Side-chain swaps in a minibinder against lipid A deacylase

The target was lipid A deacylase from Chitinibacteraceae.

Target sequence: MKKLRLLSLLVAAASAFAQAAPVDSITFAVGQTTRPTSDLKPNTYRISVTKDWGVDWFDTSVGNLTGYWELAAGKFRPSNSTDYDVDIVPMFRYQFHTSSSWCNPFIEGGVGVAYLTEHKVAEDHDMSSHGQFSDRVGVGCSFDKGHQELGFNFHHFSNAGIDKPNPGIDFMFLRYGYHF

Starting binder sequence: MKKSETIRLREKIIKHLRKILKKKPNEPLSVMLAILEAKKKSVEDSDEEDDSPVMSAMLEFVFAPVEALADA

Backbone model:
């Protein structure tokens, strides 16, 4: 039942992403797992495409709140073997308005779903299921009239107790993005 | 972080999303709400403790503008 619910959420997120506007940005990230820890640095890479929700909420002189869908694929190797994930995540972003030509700061966060190709990601680190919940936070700078961004993101995978064990996977990334 | 603190944090975010959705229907936000509700329920039904209390705290901080929108 719990695994079927997670599958249903993956399908719903994929359907909503497919119905959204054309792709608005592409991102690349490099980083490492922080749980499990690893001597391999960097040991994770990610590519994504995003689709803006097209909202502009709470727009003031300080900033505005927006949202976007992210469809991502990741590769990571916390130990001897390589694992992959596919994620679909709805994201909020608060975009600060500054006069800076090189950094308009933002903060962002989201909660979505992911699929791990191998649920045992390292010795004694078994996520027990292929389906995962994905929590994300990030900070960064947009520049070049919003066409480019550079940021730091933290990701957390959890099966939320759907199956045992659930040790969690944590990542940190340096992320670059280009908005078309 | 104890399981009850994690549940309380997620319920707070869920409450704010529900308030926003009553005023401003939005499909991506509805999906986010469904995901959060499912995760919260699974954590409530589980004896598993770890769900990254650091990430939970960071999510609360990052969602402060969402809280402001919900109250506006």

Every structure and every verdict on binding below came from computational prediction rather than measurement.

1. With A34L in place, the binder was predicted to bind about as well as the starting design, which remained the template, the best design so far. Alanine and leucine at this site in the binder's second helix both only grazed target Leu9.

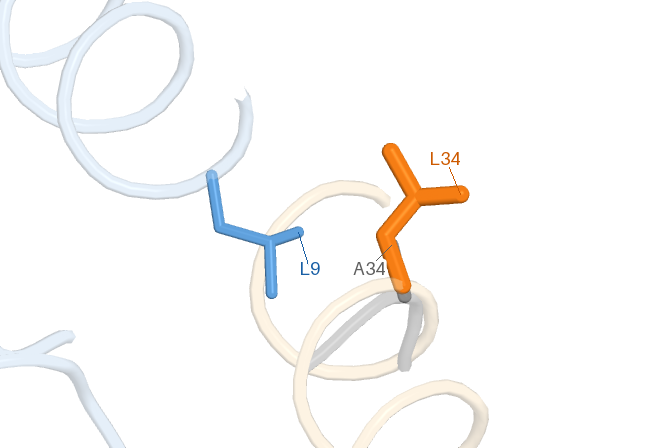
The A34L swap beside target Leu9, with the old side chain gray, the new one orange and target residues blue. Each close-up shows one of several predicted models, with close polar atoms joined by dashes; only those that persist from model to model count as bonds in the text.

2. R10S gave what was predicted to be a better binder, and this became the template. Arg10, in the first helix, had formed a salt bridge with target Asp135, whereas serine made no steady contact. Elsewhere, binder Ser52 gained hydrogen bonds to target His156 and Asp170, and Val43 gained a backbone bond to target Ala160 as Ser42 lost its own. Removing the long arginine may have let the binder settle differently.

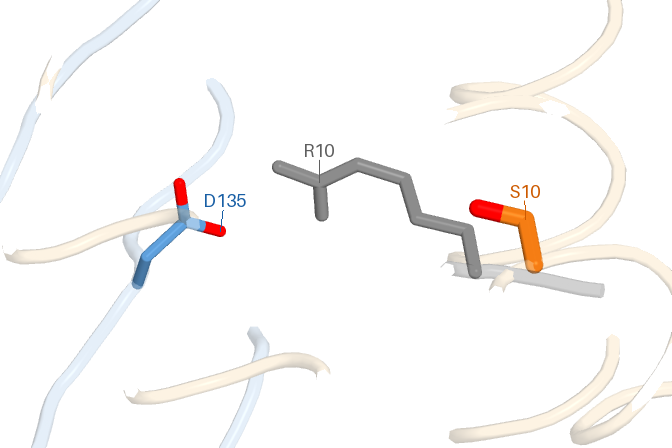
The R10S swap with target Asp135.

3. The candidate carrying N26W, P28L and A38M was, as modelled, a far weaker binder and was discarded. Trp26, in a loop, only brushed target Trp57. In the second helix, Leu28 added target Pro90 and Phe92 to proline's partners, while Met38 exchanged target Arg5 for Ala160 and Ile162. These contacts belonged to a different pose, suggesting that the added bulk did not fit the original one.

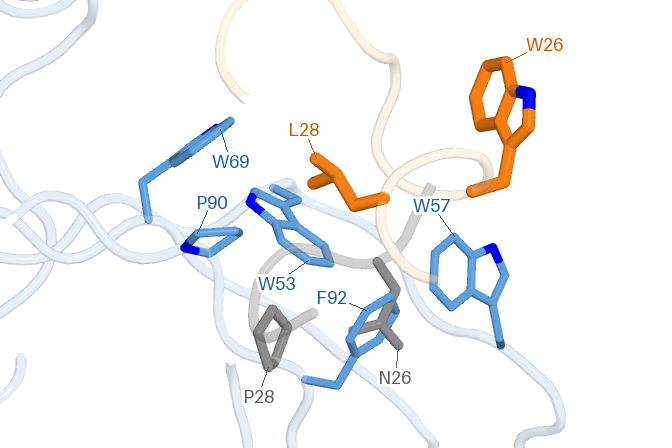
P28L and N26W near target Trp53, Trp57, Trp69, Pro90 and Phe92, with the old binder laid onto the new pose.

4. P28L, L29I and A38Q together made no probable difference to predicted binding, and the template stood. Leu28 lay against target Trp53 and Trp69, as proline had, so it was unlikely to explain the previous decline alone. Ile29 lost leucine's contacts with target Trp53 and Phe92, while Gln38 added target Leu9.

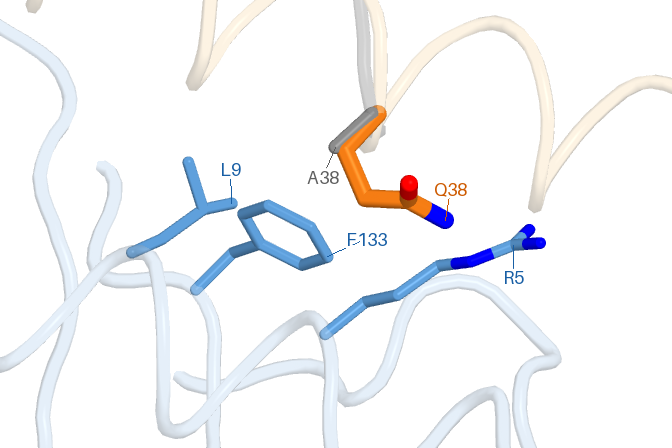
The A38Q swap with target Arg5, Leu9 and Phe133.

5. V43G lowered the predicted affinity and was dropped. The backbone hydrogen bond to target Ala160 survived, but binder Glu27 and Val31 lost touch with target Ala16 and Ala13, and other contacts were rearranged. Glycine may have loosened the second helix, although the local contacts offered no explanation.

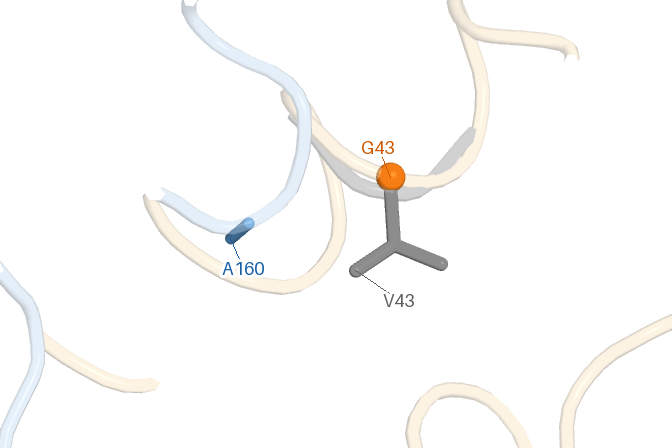
The V43G swap with target Ala160.

6. With S42A, M55T and L69I, the binder was predicted to bind better, and this candidate became the template. Ala42, in the second helix, touched target Ile162 as well as Ala160. In the third helix, Thr55 added a hydrogen bond to target Asp135, which methionine had merely rested against, and Ile69 added target Phe92 to Trp57, Phe58 and Leu65. Each swap suited its polar or nonpolar neighbours, but this candidate could not separate their effects.

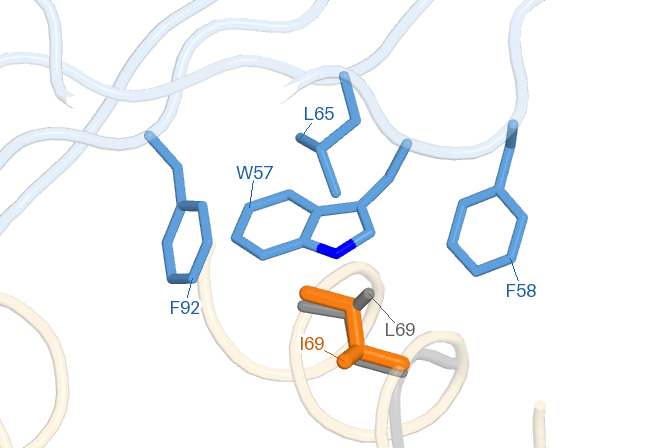
The L69I swap with target Trp57, Phe58, Leu65 and Phe92.

7. L29M, K39F and A72L yielded a binder expected to be on par with the template, which was kept. Met29 additionally reached target Trp57, and Leu72, at the chain's end, met target Phe58 as alanine had. Phe39, in the second helix, gave up lysine's salt bridge to target Asp135 but kept Phe133 and added Ala160. New nonpolar contact may have offset the lost charge pair.

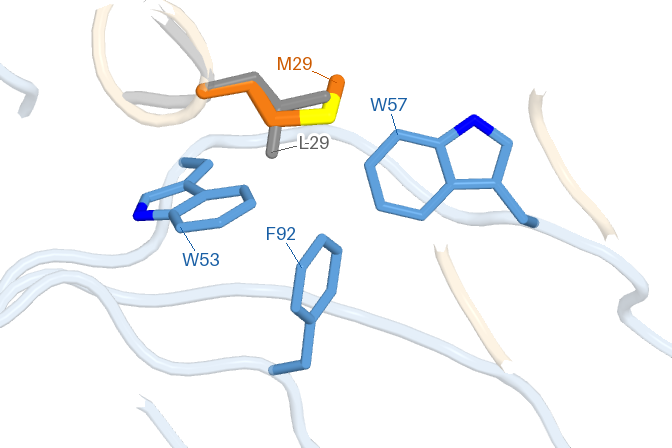
The L29M swap with target Trp53, Trp57 and Phe92.

8. Modelled in complex, the S52L, F61Y and I69A candidate seemed a much weaker binder and was set aside. Leu52, in the loop before the third helix, could not make serine's hydrogen bonds to target His156 and Asp170. Phe61 had rested on target Phe92, Ile107, Glu108 and Gly109, but tyrosine retained only Ile107. Ala69 lost all steady contact, and the pose shifted. Any of these losses could have been responsible.

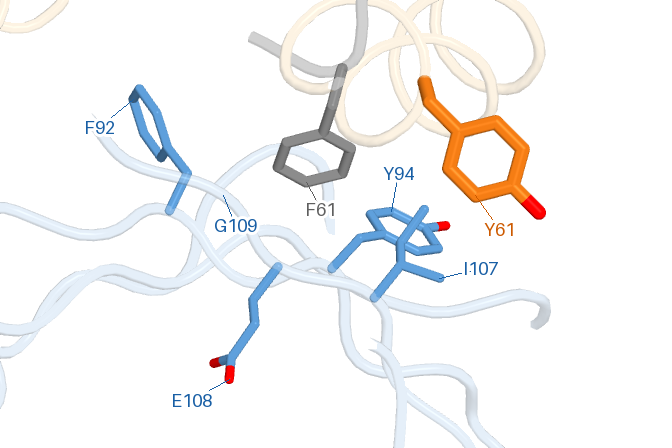
The F61Y swap with target Phe92, Tyr94, Ile107, Glu108 and Gly109.

9. P28Y probably left modelled binding level and was not adopted. Tyrosine met the same target Trp53 and Trp69 as proline, while the second helix lost contacts with target Leu9, Ala13 and Ala16. The larger ring apparently brought no net benefit.

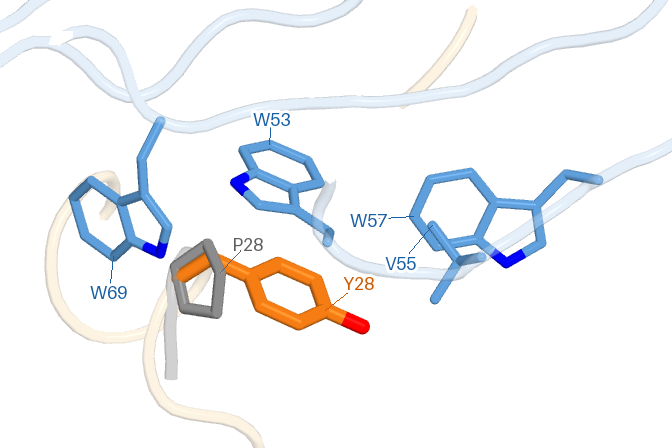
The P28Y swap with target Trp53, Val55, Trp57 and Trp69.

10. K39L, E48D and D50S sharply reduced the predicted affinity, leaving the template in place. Leu39 kept target Phe133 but lost the salt bridge to Asp135. In the binder's loop, the shorter Asp48 no longer reached target Asn166, and Ser50 lost aspartate's salt bridge to target Arg35 and hydrogen bonds to His156 and Ser158. Since candidate 7 had tolerated losing Lys39, the loop swaps were the likelier cause.

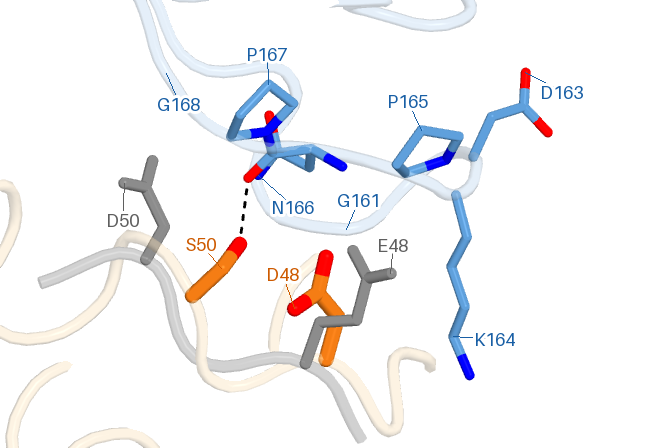
E48D and D50S beside the target loop that includes Lys164, Pro165 and Asn166.

11. With D50E, V62L and A72Q, the binder was expected to bind much as before, and the template was retained. Glu50 preserved the bonds to target Arg35, His156 and Ser158, suggesting that the carboxylate mattered more than side-chain length. Leu62, in the third helix, still met target Phe92, and Gln72 still met Phe58. Binder Glu48 lost its hydrogen bond to the target Asn166 backbone without evident cost.

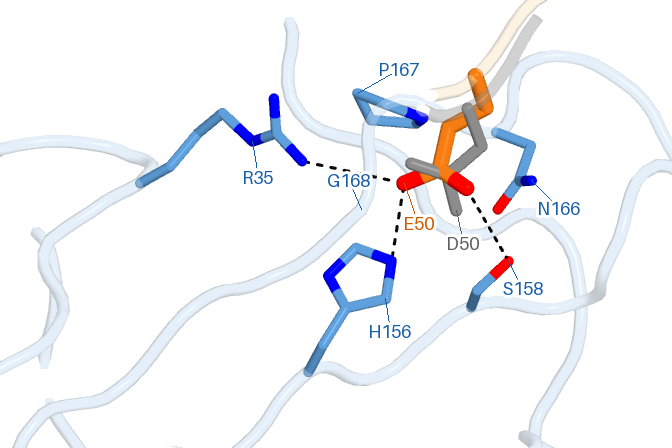
The D50E swap with target Arg35, His156 and Ser158.

12. D45G, D50R and A68V produced a candidate predicted to be a poorer binder, which was not carried forward. Gly45, ending the second helix, lost aspartate's salt bridge to target Lys2. Arg50 made no steady contact, perhaps repelled by target Arg35. Val68 touched target Phe58 just as alanine had, so the loss of the acids seemed the more probable cause.

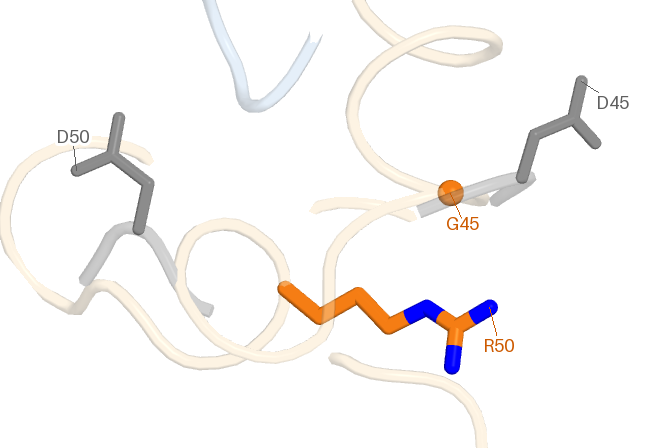
D50R and D45G, with the old binder laid onto the new pose and no target residue close enough to be drawn.

13. The modelled I69L candidate seemed no different as a binder, and isoleucine stayed. Both residues contacted target Trp57, Phe58, Leu65 and Phe92. Because this swap undid one part of candidate 6, that earlier gain probably came from S42A, M55T or both.

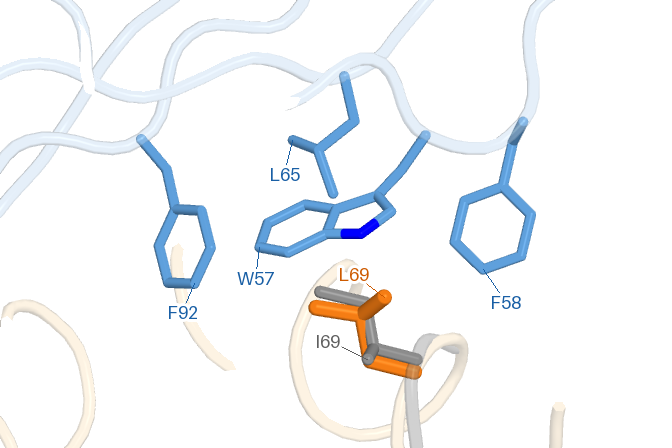
The I69L swap with target Trp57, Phe58, Leu65 and Phe92.

14. A38W, K39V and S52H were a probable impairment to predicted binding and were dropped. His52 kept serine's hydrogen bonds, while Val39 lost the salt bridge to target Asp135. Trp38 left target Arg5, touched Ile162 and hydrogen-bonded to the Ala160 backbone. Nearby, binder Ala42, Asp45 and Ser46 lost their respective contacts with target Ile162, Lys2 and Gly161, possibly through crowding by the tryptophan.

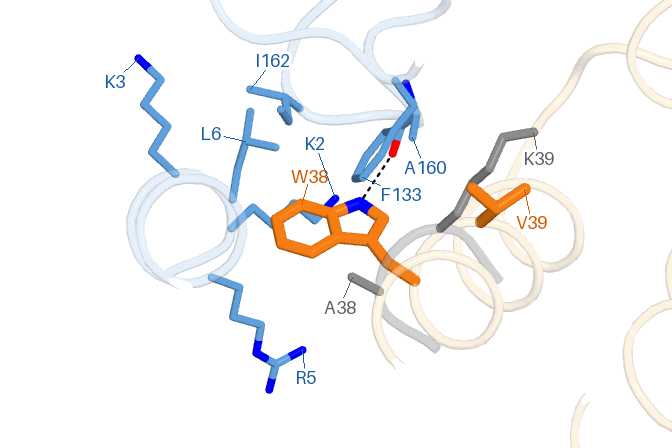
A38W and K39V with target Lys2, Arg5, Phe133, Ala160 and Ile162.

15. D47Y left the predicted affinity about unchanged, and the template stood. Asp47, in the binder's loop, had formed a salt bridge with target Lys164, while tyrosine made no steady contact. That charge pair therefore appeared dispensable.

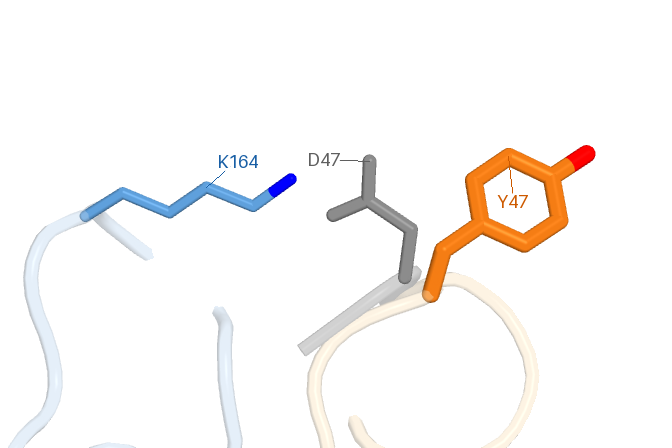
The D47Y swap with target Lys164.

The best design was candidate 6, carrying R10S, S42A, M55T and L69I. It was predicted to bind far better than the starting design, with a confidently modelled interface.

Final binder sequence: MKKSETIRLSEKIIKHLRKILKKKPNEPLSVMLAILEAKKKAVEDSDEEDDSPVTSAMLEFVFAPVEAIADA

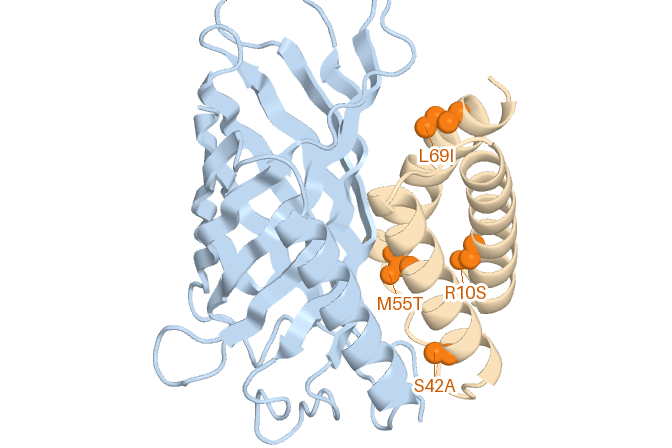
The whole final complex, with the target pale blue, the binder pale orange and side chains that differ from the start as orange spheres.

Against this target, the predictions favored nonpolar faces on the second and third helices, joined by a polar loop. Binder Pro28, Met32 and Ile35 covered target Trp53, Trp69, Phe92 and Val111, while Met58, Phe61 and isoleucine or leucine at 69 covered neighbouring strand residues and the Trp57 and Phe58 loop. The loop fared best with an acid at 50, facing target Arg35, and a hydrogen-bonding residue at 52, facing target His156 and Asp170. Serine was preferred to arginine at 10, and alanine at 42 with threonine at 55 was favored as a pair.

The predictions argued against glycine at 43. Less certainly, because these swaps came in groups, they disfavored removing the acids at 45 and 50, methionine or tryptophan at 38, aliphatic residues at 39, leucine at 52, tyrosine at 61 and alanine at 69. Larger side chains at 28, 34, 62 and 72 were tolerated but brought no predicted gain.